User: The target is an HTH gntR-type domain-containing protein from unclassified Acidobacteriota: MAPQPSIEPSHLQRRIRGEFNEMPGLCLTFGQAQRLWGLDREACARTLNDLMAEGFLRRTPGGVYLRSDRRYRATVA

The starting nanobody, numbered sequentially, is: EVQLVESGGGLVQPGGSLRLSCTASGMENRLSRMGWYRQAPGNQRELAATINHFGITNYADSVKGRFTISRDKNTVYLQMNSLKPEDTAVYYCHLLLLLRSNGLRDYWGQGTQVTVSS

Structure prediction before any mutation:
């Protein structure tokens, strides 16, 4: 079992949100995210599902995760 | 063009320490995961330690508590303490890089020998 770093889930999500925001065209399959982030399957799934539940990411029919286009439609006063 | 430059191997007695370093050039600011895999004679290459752009680390069970990986931008370091004869191997720097085409590419260093012997 590979050790996980001592990174709080909220800290990890902030780092990932930052990376997607800095690279607007970034998109990753589950496998790519898992390999790049070094997370086991369950941790990677939790991370992606949480970001989708919050509306930050969306998943295409082809299994690719990318930033939701919510910022282009979400206009608040 | 991506290039990896490794250093820090050598001969050490059991219980000793070594520090490996690997610097990647040509990777720009793309997402990446870096680290070391090792290969002893007659064995398959196996993961020793990795660290990604966020600082998330992974270690083989056989090195936990003895090896520490760290990263400063494009340079990764492996501190190897309490070395044992079974740590004897060629250590290869590994870079997993997300390309602009959105593919993943693996790059490997040429390897540095670590020998732990009396």
């Amino acid at each position: 079992m590979a050790p996980q770093p001592s990174i709080e889930p909220s800290h990890l999500q902030r780092r990932i949100r930052g990376e997607f925001n800095e690279m607007p065209g970034l998109c990753l399959t589950f496998g790519q995210a898992q390999r790049l982030w070094g997370l086991d399957r369950e941790a990677c799934a939790r991370t992606l599902n949480d970001l989708m539940a919050e509306g930050f990411l969306r998943r295409t029919p082809g299994g690719v995760y990318l930033r939701s286009d919510r910022r282009y439609r979400a206009t608040v006063a | 063009e991506v290039q990896l430059v490794e250093s820090g191997g050598g001969l050490v007695q059991p219980g000793g320490s070594l520090r490996l370093s690997c610097t990647a050039s040509g990777m720009e600011n793309r997402l990446s995961r870096m680290g070391w895999y090792r290969q002893a004679p007659g064995n398959q290459r196996e993961l020793a330690a990795t660290i990604n752009h966020f600082g998330i680390t992974n270690y083989a069970d056989s090195v936990k508590g003895r090896f520490t990986i760290s990263r400063d931008k494009n340079t990764v370091y492996l501190q190897m303490n309490s070395l044992k004869p079974e740590d004897t191997a060629v250590y290869y720097c590994h870079l997993l890089l997300l390309l602009r085409s959105n593919g993943l590419r693996d790059y490997w260093g040429q390897g540095t020998q670590v020998t732990v012997s009396s």

Model: All structures and outcomes here are computed, not measured.

User: What do F54R and L98V do?

Model: The binder's Phe54 (CDR2) lies against target Leu12, Arg15, Ile16, Glu19 and Trp37, and its Leu98 (CDR3) against target Leu28. The result is a large predicted loss, with no reliable pose. Arginine may suit this partly hydrophobic patch poorly, and valine may fall short.

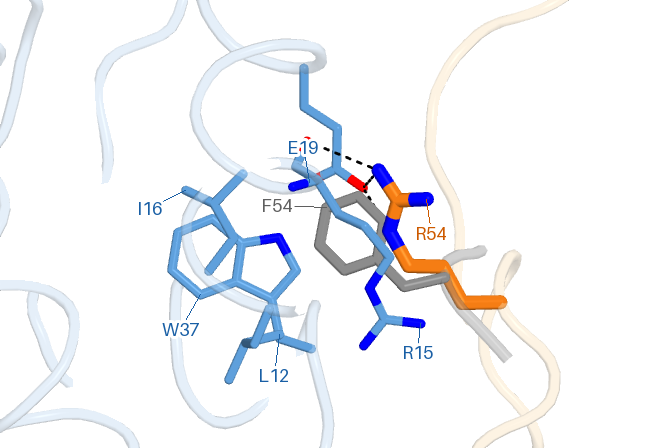
F54R beside target Arg15, Ile16 and Trp37, with old side chains gray, new ones orange and target residues blue. The close-ups each come from a single predicted structure, whose polar contacts are dashed; the discussion ignores those that don't recur across predictions.

User: What about G103R with L104W?

Model: In CDR3, Gly103 grazes target Gln32, while Leu104 rests on target Gln32, Arg35 and Leu36. Predicted affinity falls sharply, and the placement is uncertain. Two bulky replacements may crowd this helix.

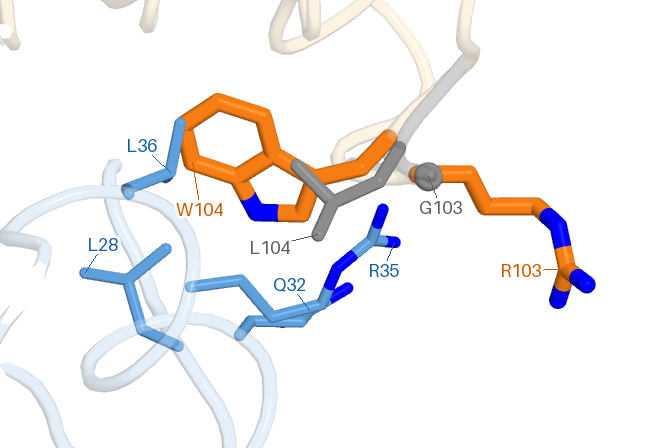
G103R and L104W near target Gln32 and Arg35, overlaid on the earlier pose.

User: And Y59I with L104H?

Model: Binder Tyr59 has no consistent target contact, whereas Leu104 sits on the helix. This design scores far below the start, without a dependable pose. Histidine may be too polar there, though Tyr59 could support the nanobody's fold.

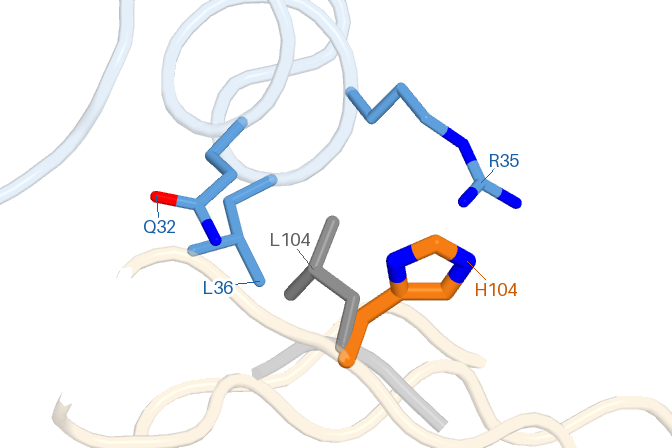
L104H near target Gln32, Arg35 and Leu36, overlaid on the earlier pose.

User: How do S32N and R33L fare?

Model: In CDR1, Ser32 brushes target Leu36, while Arg33 hydrogen-bonds to target Arg35's backbone and touches Gly38. Predicted binding is weaker, and the pose is unresolved. Leucine's side chain cannot make that bond, which may matter.

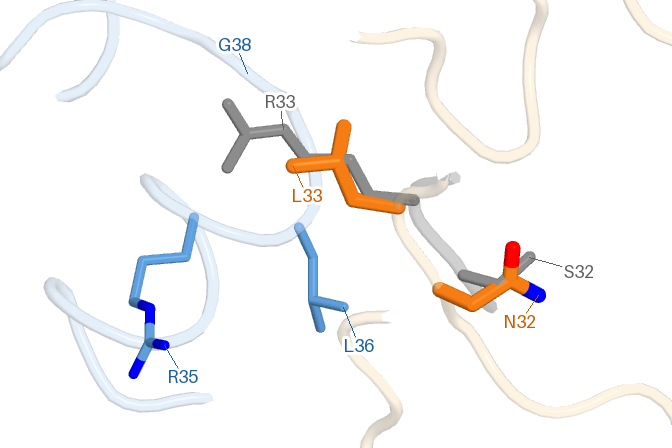
S32N and R33L near target Arg35, Leu36 and Gly38.

User: What happens with F54Y and N102D?

Model: Binder Phe54 covers the Ile16 patch on the target, and Asn102 (CDR3) hydrogen-bonds to target Cys27's backbone and, through its own backbone, to Gln32. The pair is expected to reduce affinity greatly. No trustworthy pose emerges; burying a hydroxyl or losing asparagine's hydrogen-bond donor could be costly.

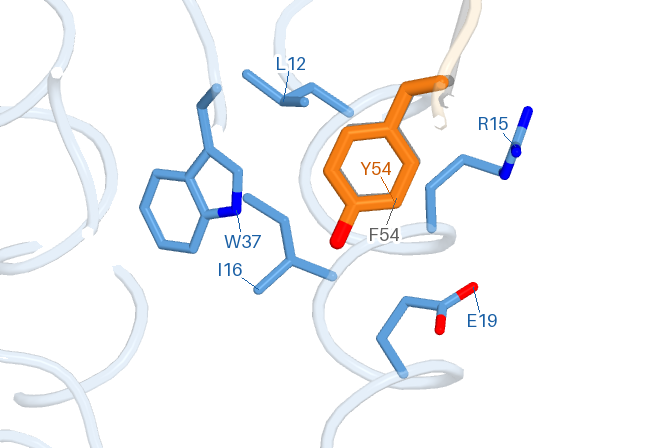
F54Y among target Leu12, Ile16 and Trp37.

User: Suppose F54Y comes with L104I instead?

Model: These replace the binder's contacts around target Ile16 and Leu36, respectively. Predicted affinity drops steeply, with no settled pose. Both changes are conservative, suggesting that at least one site is sensitive to shape or polarity.

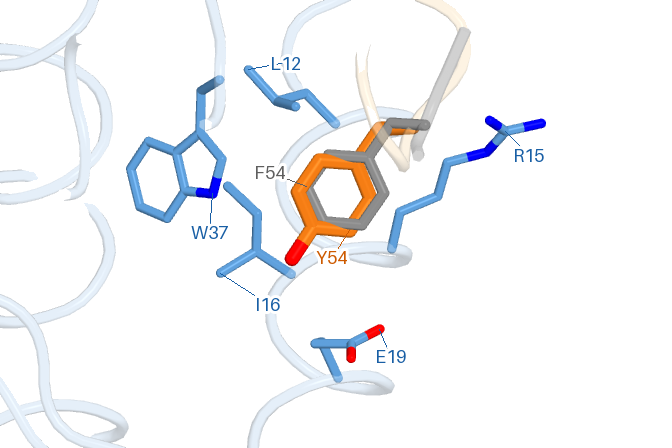
F54Y beside target Arg15, Glu19 and Trp37.

User: What about R33S and I56D?

Model: Binder Arg33 bonds to the target backbone, and Ile56 (CDR2) nestles against target Pro5, Ile7 and Leu39. The predicted loss is large and the pose unreliable. Serine probably lacks the reach, and aspartate brings charge to a hydrophobic surface.

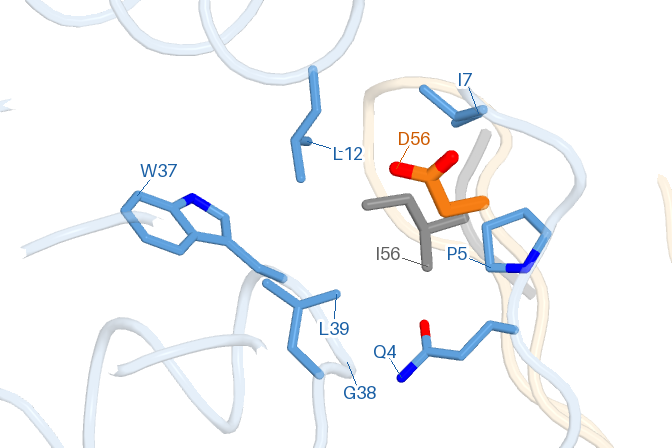
I56D near target Pro5, Ile7 and Leu39, overlaid on the earlier pose.

User: And S32F with R33V?

Model: Binder Ser32 skims target Leu36, and Arg33 holds target Arg35's backbone. The design scores below the start. Phe32 finds no lasting contact, and Val33 touches target Leu36 without the hydrogen bond, a plausible cost. Binder Phe54 also loses target Ile16 and Glu19.

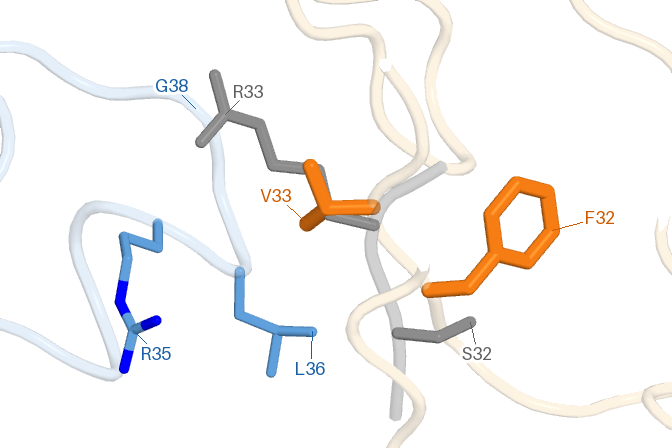
S32F and R33V near target Arg35, Leu36 and Gly38.

User: What do T57N and L96D change?

Model: Binder Thr57 lightly touches target Pro5, and Leu96 (CDR3) leans on target Arg35. Predicted affinity falls. Asn57 grazes target Gln4 and Asp96 forms a salt bridge with Arg35, but the pose shifts. Binder Arg33 nears the like-charged Arg35, and Phe54 loses target Ile16, Glu19 and Trp37, perhaps outweighing the bridge.

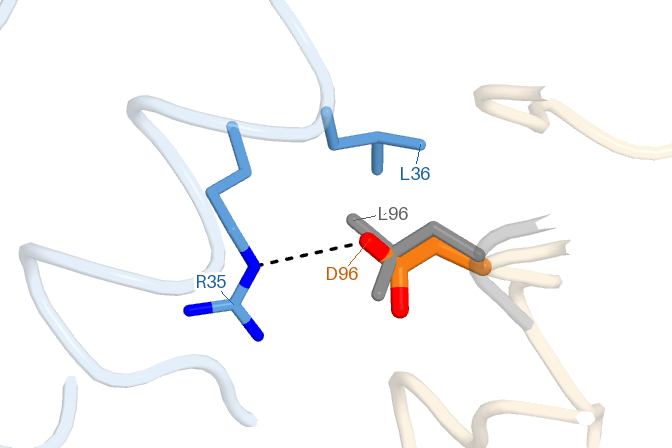
L96D beside target Arg35 and Leu36.

User: How about R33D with I56F?

Model: Binder Arg33 supplies the backbone bond, and Ile56 meets target Pro5, Ile7 and Leu39. Predicted binding is much weaker, with no credible pose. Aspartate cannot donate that bond, and phenylalanine may be too bulky.

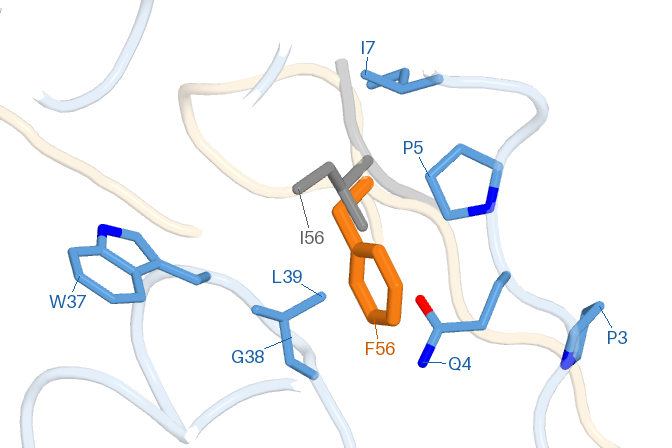
I56F near target Pro5, Ile7 and Leu39, overlaid on the earlier pose.

User: And I56L with L96Y?

Model: Binder Ile56 contacts target Pro5, Ile7 and Leu39, and Leu96 contacts target Arg35. This is a predicted gain, and the design becomes the current lead. Leu56 keeps Ile7 and Leu39, while Tyr96 and binder Arg33 both add target Leu36. That extra packing may help, although binder Phe54 loses target Ile16 and Trp37.

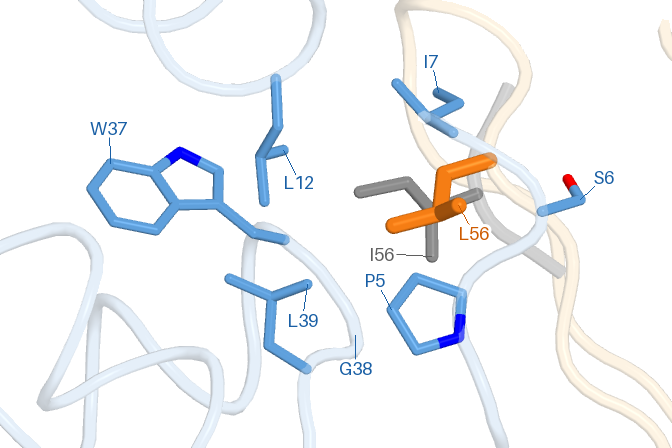
I56L beside target Pro5, Ile7 and Leu39.

User: What do R33L and F54H do to the current lead?

Model: Binder Arg33 bonds to target Arg35's backbone and touches Leu36 and Gly38; Phe54 now meets target Ile7, Leu12, Arg15 and Glu19. The design scores far below the current lead and cannot be placed reliably. Losing both the bond and some hydrophobic surface may be responsible.

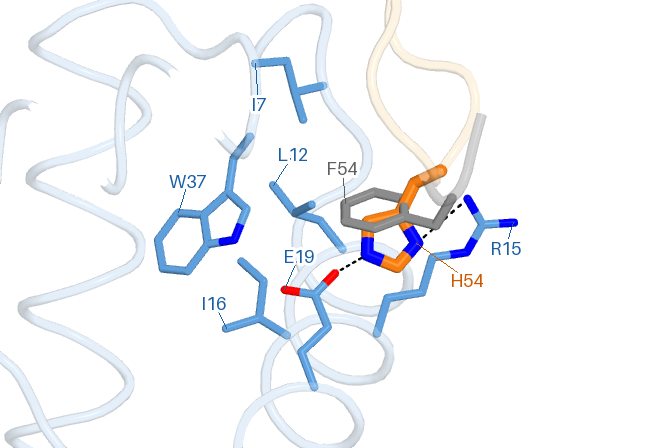
F54H near target Leu12, Arg15 and Glu19.

User: What about Y96L with G103S?

Model: Binder Tyr96 lies on target Arg35 and Leu36, while Gly103 has no regular contact. Predicted affinity rises, making this the current lead, with I56L and G103S relative to the start. Leu96 keeps only Arg35, and Ser103 brushes target Gln32. Binder Leu31, Phe54 and Leu98 regain target Leu26, Ile16 and Leu28, respectively, suggesting better seating without the tyrosine.

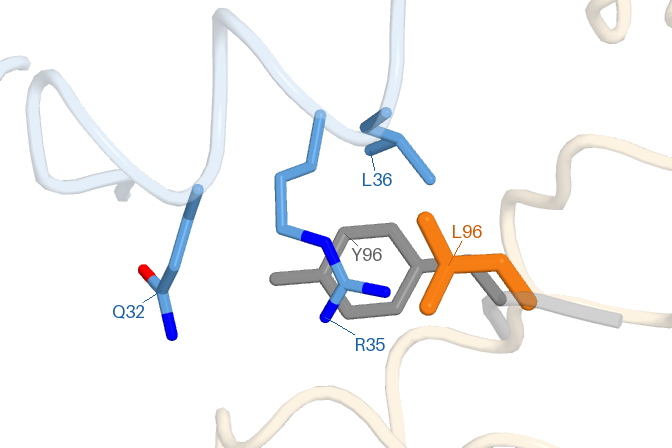
Y96L beside target Gln32, Arg35 and Leu36.

User: And L104G with D106F?

Model: Binder Leu104 rests on target Gln32 and Arg35, and Asp106 forms a salt bridge with that arginine. A large predicted loss follows, with the pose undetermined. Removing both packing and charge pairing probably loosens CDR3's hold.

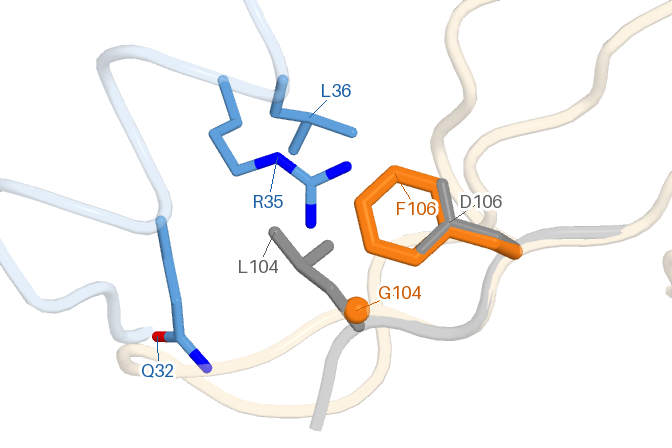
L104G and D106F near target Gln32 and Arg35, overlaid on the earlier pose.

User: How do N29S and L56I fare?

Model: Binder Asn29 skims target Met23, and Leu56 touches target Ile7 and Leu39. Predicted binding is weaker than the current lead's. Ser29 makes no stable contact, Ile56 trades Leu39 for Leu12, and binder Arg33 and Asn52 lose packing on target Leu36 and Trp37. Leucine may fit better, though N29S could contribute.

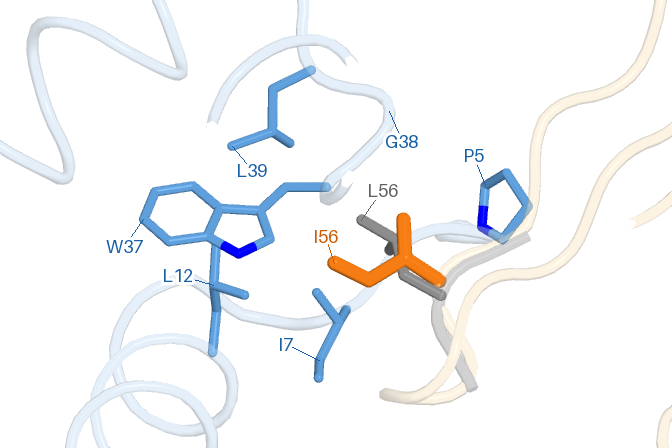
L56I among target Ile7, Leu12 and Leu39.

User: What about R33V with N52I?

Model: Binder Arg33 and Asn52 (CDR2) hydrogen-bond to the backbones of target Arg35 and Trp37, respectively. Predicted affinity falls a long way. Val33 and Ile52 still touch target Leu36 and Trp37, but both bonds vanish, so packing alone seems a poor substitute.

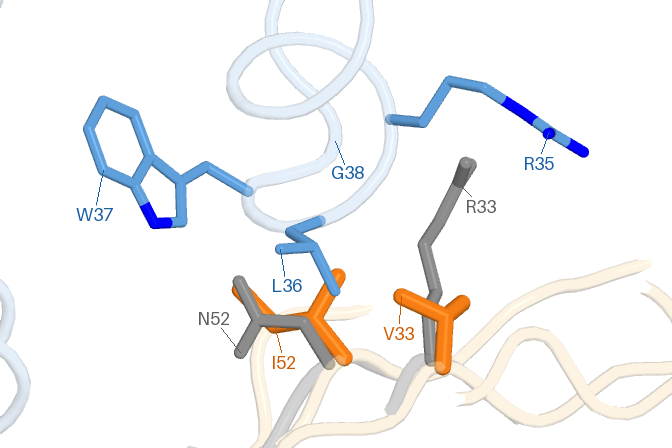
R33V and N52I along target Arg35, Leu36 and Trp37.

User: And L31K with N102M?

Model: Binder Leu31 (CDR1) touches target Met23, Leu26 and Leu36, while Asn102 bonds to target Cys27's backbone and Gln32. The pair is expected to enhance affinity and becomes the current lead. Lys31 keeps Met23 and Leu36 and forms salt bridges with target Glu19 and Glu22. Met102 gives up the Cys27 bond but lies against Leu26 and Cys27, keeping its backbone bond to Gln32. Charge pairing and hydrophobic packing could each contribute.

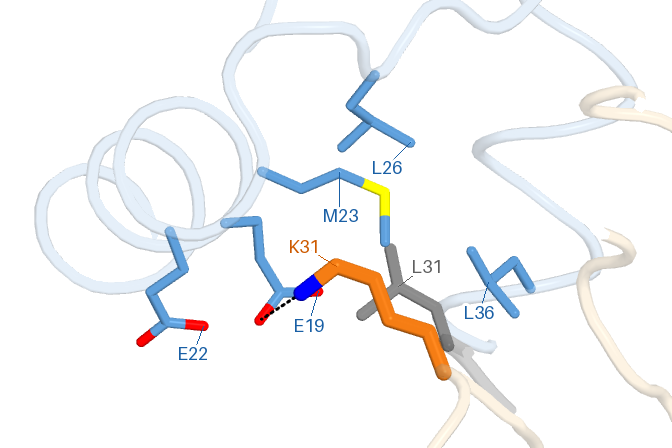
L31K beside target Glu19, Glu22 and Met23.

User: Which design is best overall, and what does this target want?

Model: The best carries L31K, I56L, N102M and G103S, and scores far above the start with a confidently predicted interface: EVQLVESGGGLVQPGGSLRLSCTASGMENRKSRMGWYRQAPGNQRELAATINHFGLTNYADSVKGRFTISRDKNTVYLQMNSLKPEDTAVYYCHLLLLLRSMSLRDYWGQGTQVTVSS

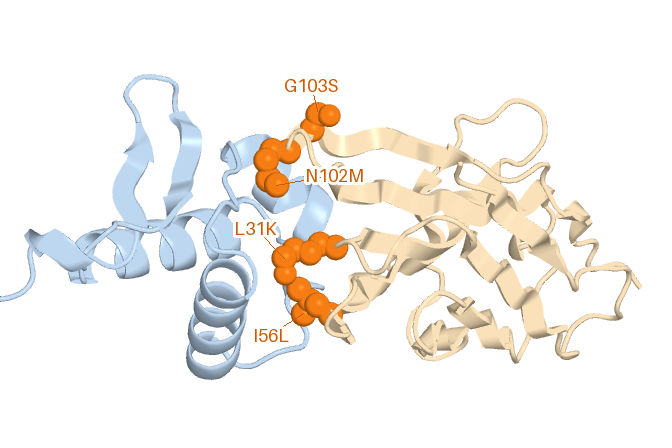
The final complex, with the target pale blue, the binder pale orange and side chains that differ from the start as orange spheres.

Because mutations come in pairs, single-position preferences are inferences. The predictions favor hydrogen-bond donors at binder positions 33, 52 and 58 (arginine and two asparagines) for the backbone of target Arg35, Trp37 and Gly38. They favor charge pairing, with binder Lys31 facing target Glu19 and Glu22, and binder Asp106 facing target Arg35.

For packing, they favor binder Phe54 against target Ile16 and Trp37, Leu56 against target Ile7 and Leu39, and Met102 against target Leu26. Binder Leu96, Leu98 and Leu104 cover the target helix from Gln32 to Leu36.

The predictions argue against replacing binder Arg33, Phe54 or Leu104, placing charge or an aromatic ring at position 56, or trading hydrogen bonds to the backbone around target Leu36 for packing alone.